# Designing a nanobody against a peptidylprolyl isomerase

The target, a peptidylprolyl isomerase from jawed vertebrates: HLLLLFWISGSTFPKKGQTCVVHYVGSLTDGRKFDSSRDRGKPFKFKIGKQEVIRGWDEGVAQMSVGQRAKLTCTPDFAYGSKGHPGIIPPNATLIFDVELIGLE

The starting nanobody, numbered sequentially along its chain: QVQLVETGGGLVQPGGSLRLSCTASGFTLRYYAMNWVRQAPGKGLEWLSGIIAVSDITSYADSVKGRFTISRDNAKNTLYLQMNSLQPDDTAVYFCARIDNVVSPDTGSTMAYWGQGTQVTVSS

All structures and binding outcomes here are predictions, with no affinity measurements behind them.

## Ile99Val/Asp100Glu/Ser104Phe

In the binder's CDR3, Ile99 rests on target Ile88, Asp100 grazes Arg40, and Ser104 hydrogen-bonds to Glu52 and Tyr80. What does Ile99Val/Asp100Glu/Ser104Phe do?

Predicted binding is reduced, so the starting design remains the template for the next mutant. Val99 keeps its contact, while Glu100 has no stable partner. Phe104 reaches target Phe44 but loses the bond to Glu52, possibly a poor trade, though no swap is tested alone.

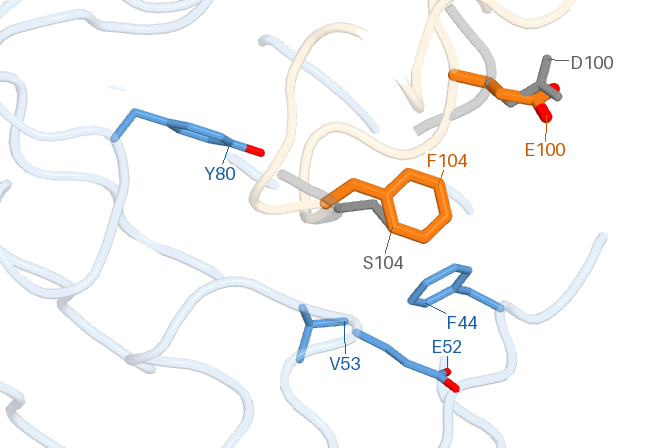
Ser104Phe and Asp100Glu, with old side chains gray, new ones orange, and target Phe44, Glu52, Val53 and Tyr80 blue. Each close-up shows one of several predicted models, with close polar atoms joined by dashes; some don't hold up in repeat predictions, and the text doesn't count them.

## Ile52Thr

Binder Ile52, in CDR2, lies against target Phe34 and Ile88. How does the Ile52Thr mutant fare?

It is a better predicted binder and becomes the template. Thr52 keeps both partners, binder Ala33 now meets target Ile88, and binder Tyr31 and Asn35 gain hydrogen bonds to Arg40 and Pro86, respectively. A smaller side chain may let the neighboring loop settle closer.

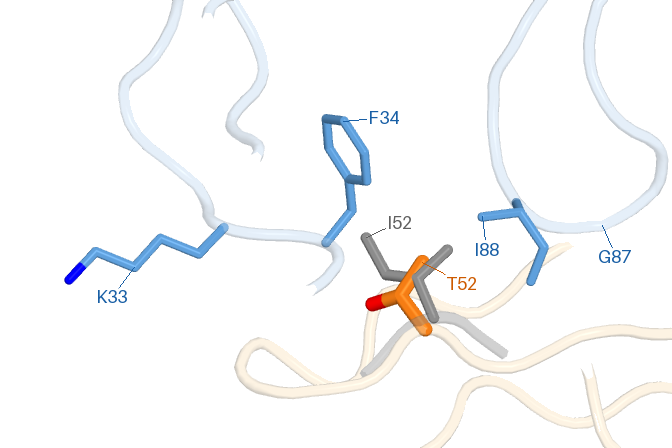
Ile52Thr beside target Lys33, Phe34, Gly87 and Ile88.

## Asp100Glu/Pro105Arg/Thr107Pro

Binder Asp100 skims target Arg40, Pro105 touches Glu52, Val53 and Ile54, and Thr107 touches Tyr80, His85 and Pro86. What follows from Asp100Glu/Pro105Arg/Thr107Pro?

Predicted binding is improved, and all three swaps enter the template. Arg105 lies along target Gln51 and Val53 and forms a backbone hydrogen bond with Glu52. Glu100 and Pro107 keep their predecessors' partners. The new bond or a stiffer loop at 107 could help, but the effects cannot be separated.

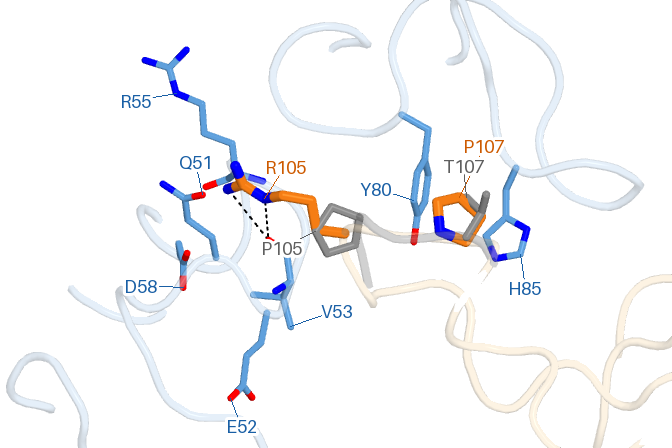
Pro105Arg and Thr107Pro near target Gln51, Glu52, Val53, Tyr80 and His85.

## Asn35Leu/Val102Ala

Binder Asn35 only brushes target Pro86, Gly87 and Ile88, while Val102 contacts Phe34, Asp35, His85, Ile88 and Ile89. How does Asn35Leu/Val102Ala compare?

This mutant is a better predicted binder, and both swaps carry forward. Leu35 rests on target Gly87. Ala102 gives up His85 and Ile88 but adds a backbone hydrogen bond to target Tyr80. Its smaller size may help seat the loop, although either swap could be responsible.

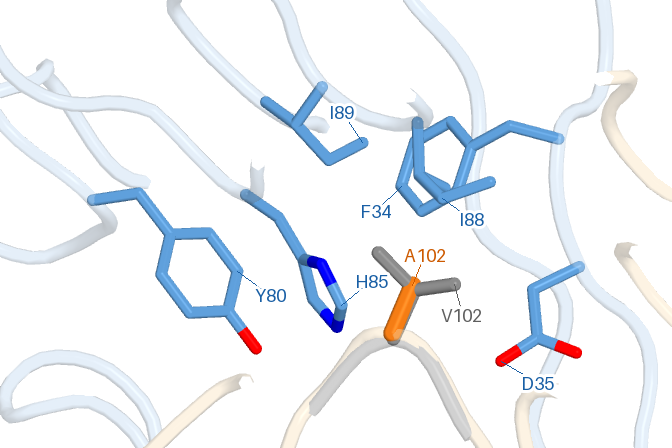
Val102Ala among target Phe34, Asp35, Tyr80, His85, Ile88 and Ile89.

## Ala33Ile/Leu35His

In CDR1, Ala33 touches target Ile88 and Leu35 touches Gly87. What happens with Ala33Ile/Leu35His?

Predicted binding is sharply reduced, and the template stands. Both contacts persist and Ile33 adds target Asp35, but binder Val54, Ala102 and Pro107 each lose a partner. Extra bulk at 33 or polarity at 35 may shift the surrounding loops.

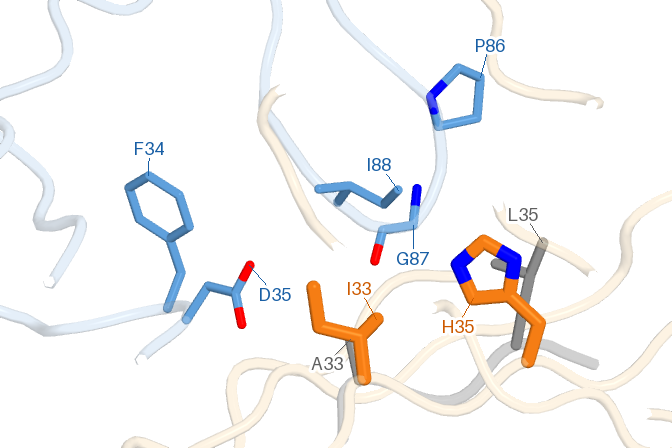
Ala33Ile and Leu35His with target Phe34, Asp35, Pro86, Gly87 and Ile88.

## Gly50Glu/Ser55Gly/Asn101Phe

Binder Gly50 grazes target Gly87 and Ile88, Ser55 hydrogen-bonds to the Lys33 backbone, and Asn101 leans on Phe44. Where does Gly50Glu/Ser55Gly/Asn101Phe lead?

It gives a far poorer predicted binder and is dropped. The complex cannot be modelled reliably, so the new contacts are unknown. Crowding at 50 or 101 and loss of the serine hydroxyl are only possible explanations.

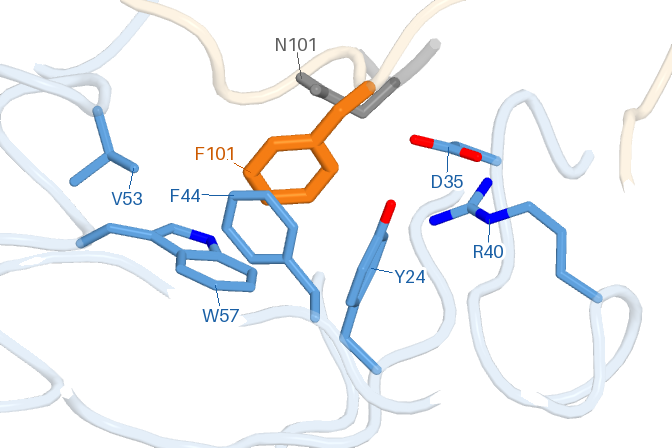
Asn101Phe with target Tyr24, Asp35, Arg40 and Phe44.

## Tyr32Leu/Thr52Phe/Arg105Tyr

Binder Tyr32 meets target Arg40, Thr52 meets Phe34 and Ile88, and Arg105 runs along Gln51, Glu52 and Val53. What is the effect of Tyr32Leu/Thr52Phe/Arg105Tyr?

Predicted binding is greatly reduced, and none is kept. All three positions retain their partners and Phe52 adds target Leu28, but binder Tyr31 loses Arg40 and Val54 loses Asp35. Bulk at 52 may undo the fit that threonine allowed, though Leu32 could also contribute.

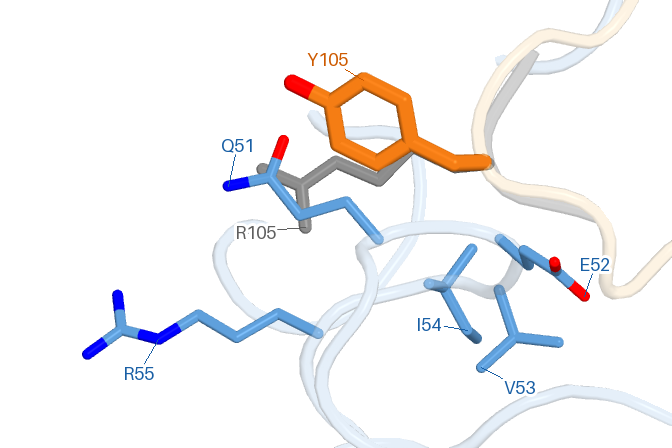
Arg105Tyr beside target Gln51, Glu52 and Val53.

## Pro107Glu

Binder Pro107 sits against target Tyr80, His85 and Pro86. Does Pro107Glu change the prediction?

The mutant is a poorer predicted binder, so proline stays. Glu107 makes only glancing contact with target Gly84, His85 and Pro86. A flexible, charged side chain probably suits this patch of rings less than compact proline does.

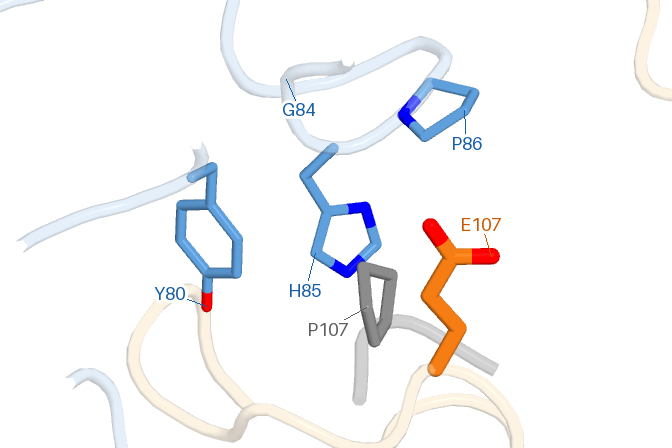
Pro107Glu near target Tyr80, Gly84, His85 and Pro86.

## Ser104Leu

The backbone of binder Ser104 hydrogen-bonds to target Tyr80. What comes of Ser104Leu?

Predicted binding is reduced, and serine remains. Leu104 keeps that bond and reaches target Phe44, but binder Ala102 loses Tyr80 and Ile89, and Pro107 loses Pro86. Making room for leucine appears to disturb the rest of CDR3.

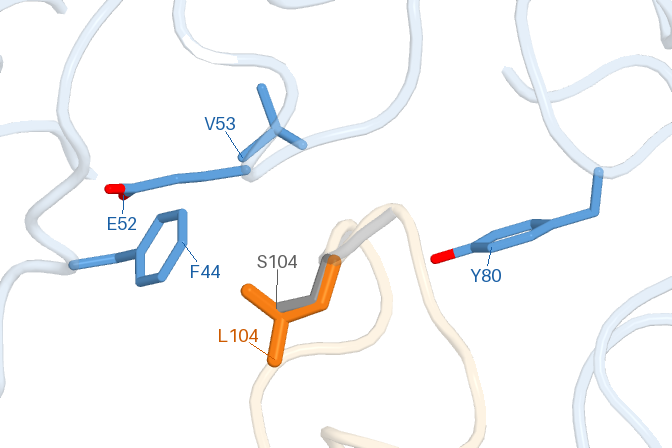
Ser104Leu with target Phe44, Glu52, Val53 and Tyr80.

## Arg105Tyr

Binder Arg105 touches target Gln51 and Val53 and pairs its backbone with Glu52. How does Arg105Tyr fare alone?

Predicted binding is essentially unchanged, and the template keeps arginine. Tyr105 preserves these interactions and also lies against Glu52, suggesting that the backbone bond matters more than the charge. The earlier loss with Tyr32Leu/Thr52Phe/Arg105Tyr therefore probably involves the other swaps.

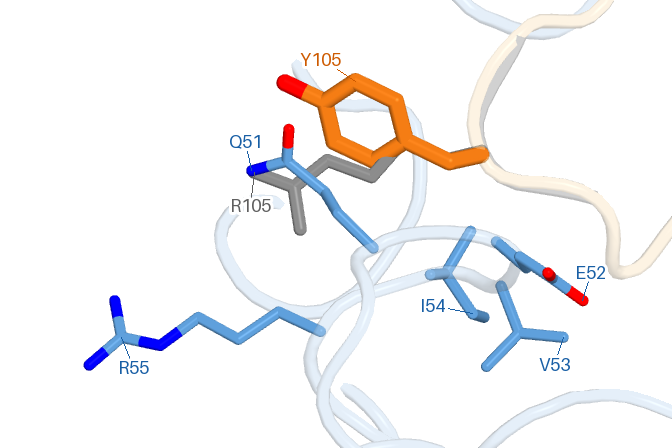
Arg105Tyr with target Gln51, Glu52, Val53, Ile54 and Arg55.

## Ala102Tyr

Binder Ala102 contacts target Phe34, Asp35 and Ile89, with backbone bonds to Asp35 and Tyr80. What does Ala102Tyr bring?

A much poorer predicted binder results, and alanine stays. Tyr102 keeps those interactions and adds target Ile88, while binder Pro107 loses Pro86. The ring may crowd the site, but the contacts do not explain so large a drop.

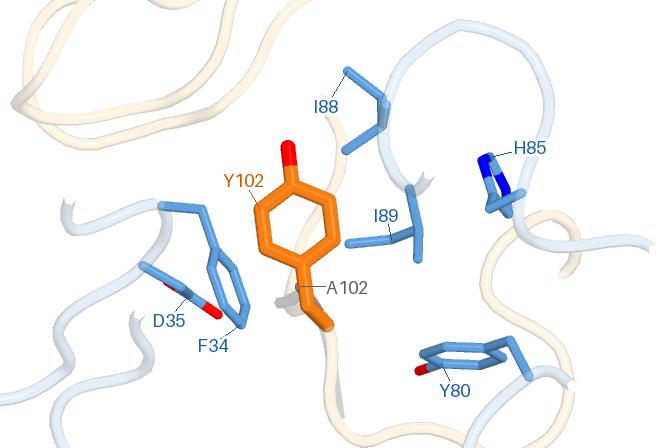
Ala102Tyr among target Phe34, Asp35, Tyr80, Ile88 and Ile89.

## Val103Trp

Binder Val103 occupies a pocket lined by target Tyr24, Phe44, Trp57 and Phe97, its backbone bonded to Ile54 and Tyr80. How does Val103Trp compare?

Predicted binding is strongly reduced, and the swap is discarded. Trp103 touches more of the pocket and hydrogen-bonds to target Tyr24 and Asp35. However, its backbone bond to Tyr80 is gone, and binder Ala102 loses Phe34 and Asp35. The large indole seems to displace its neighbor.

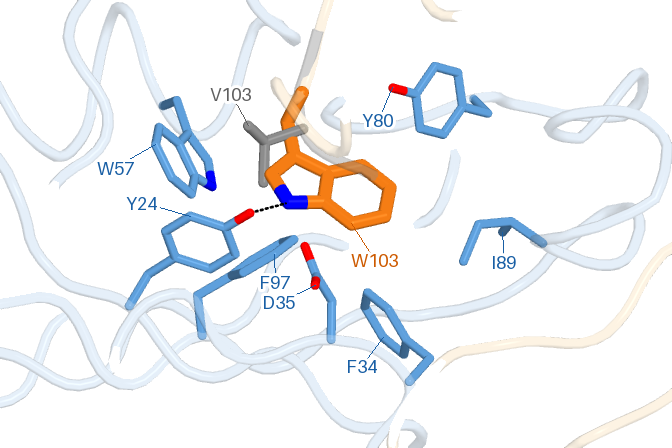
Val103Trp among target Tyr24, Phe34, Asp35, Trp57, Tyr80 and Phe97.

## Val103Phe

With binder Val103 in that same aromatic pocket, what does Val103Phe do?

This too is a far poorer predicted binder, so valine remains. Phe103 keeps valine's interactions and adds packing with target Val53 and Ile54, while binder Ala102 loses packing with Asp35. These changes say little about the size of the loss, but both aromatic swaps suggest limited room in this pose.

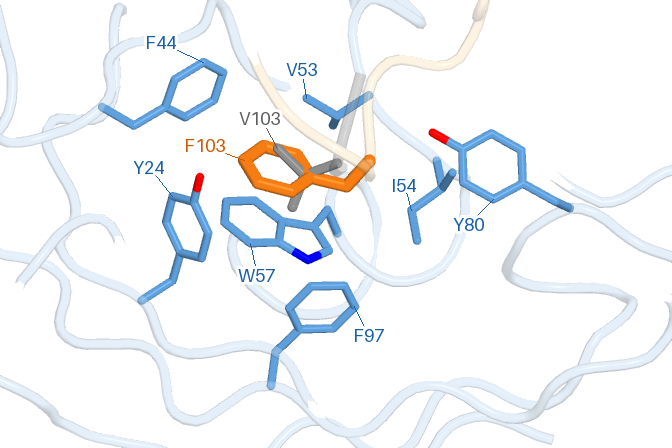
Val103Phe among target Tyr24, Phe44, Val53, Ile54, Trp57 and Phe97.

## Tyr31Asn/Ile99Gln/Pro107Asn

Binder Tyr31 covers target Asp39 and Arg40, Ile99 touches Ile88, and Pro107 meets Tyr80, His85 and Pro86. What happens with Tyr31Asn/Ile99Gln/Pro107Asn?

Predicted binding is greatly reduced, leaving the template as it is. Asn31 and Gln99 gain hydrogen bonds to target Asp39 and His85, respectively, but Asn31 loses Arg40 and Asn107 retains only His85. The new bonds probably fail to repay the lost packing.

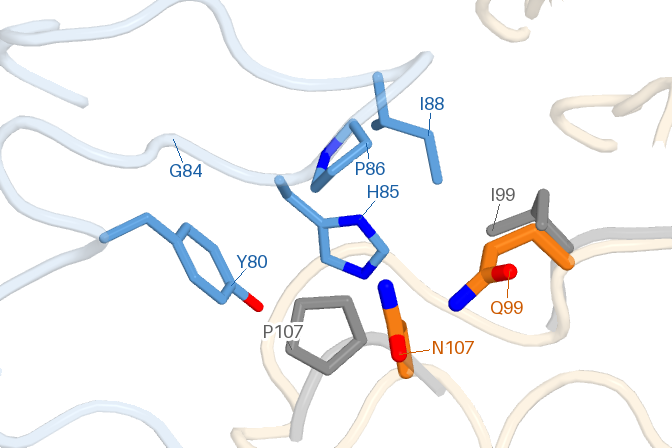
Pro107Asn and Ile99Gln near target Tyr80, His85, Pro86 and Ile88.

## Ile51Met/Ser104Tyr

Binder Ile51 lightly touches target Gly87 and Ile88, and Ser104 bonds to Tyr80 through its backbone. How does Ile51Met/Ser104Tyr turn out?

It is a poorer predicted binder and is set aside. Met51 stays peripheral. Tyr104 reaches target Phe44 while binder Ala102 loses Tyr80 and Ile89, an echo of Ser104Leu that points to bulk at 104.

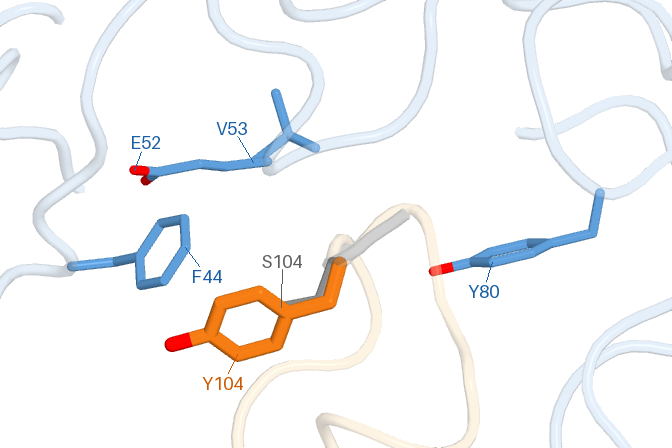
Ser104Tyr beside target Phe44, Glu52, Val53 and Tyr80.

## Val54Ser

In CDR2, Val54 rests against target Lys33 and Asp35. What is the effect of Val54Ser?

Predicted binding is reduced, and valine is retained. Ser54 hydrogen-bonds to the target Lys33 backbone, but valine's packing disappears, as do binder Ser55's backbone pairing with Lys33 and Thr52's contact with Ile88. Despite new contacts nearby, CDR2 seems less well seated.

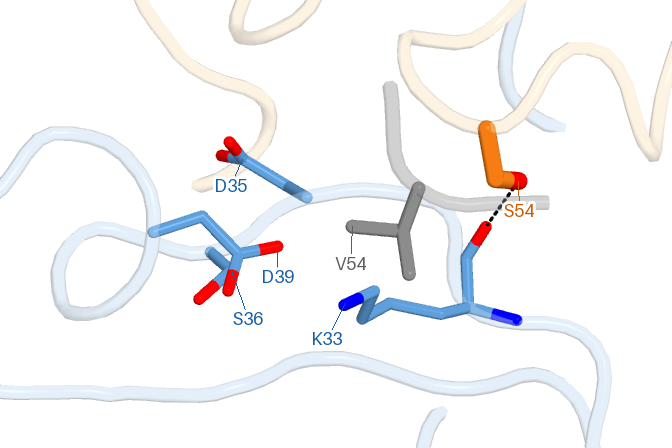
Val54Ser with target Lys33, Asp35, Ser36 and Asp39.

## What this target wants

The best design carries Asn35Leu/Ile52Thr/Asp100Glu/Val102Ala/Pro105Arg/Thr107Pro. It is a far better predicted binder than the start, with a confidently modelled interface.

Its sequence: QVQLVETGGGLVQPGGSLRLSCTASGFTLRYYAMLWVRQAPGKGLEWLSGITAVSDITSYADSVKGRFTISRDNAKNTLYLQMNSLQPDDTAVYFCARIENAVSRDPGSTMAYWGQGTQVTVSS

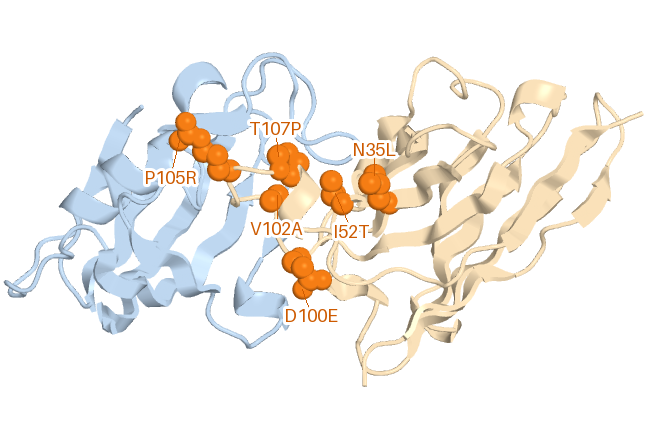
The final complex, with the target pale blue, the binder pale orange and side chains that differ from the start as orange spheres.

The predictions favor a CDR3 with compact side chains and backbone hydrogen bonds to the target: alanine at 102, valine at 103 in the aromatic pocket, and serine at 104. Position 105 accepts arginine or tyrosine, both pairing with the target Glu52 backbone, while proline at 107 suits target Tyr80, His85 and Pro86.

In CDR2, they favor small Thr52 and nonpolar Val54, with Ser55 bonded to target Lys33. Binder Tyr31 and Tyr32 cover target Arg40, and nonpolar Ala33, Leu35 and Ile99 meet target Gly87 or Ile88, although these positions and Ser55 are tested only in combinations.

The predictions argue against bulky side chains at 102 to 104, and against replacing Val54 with serine or Pro107 with glutamate. An added contact seldom improves predicted binding here when neighboring residues lose theirs.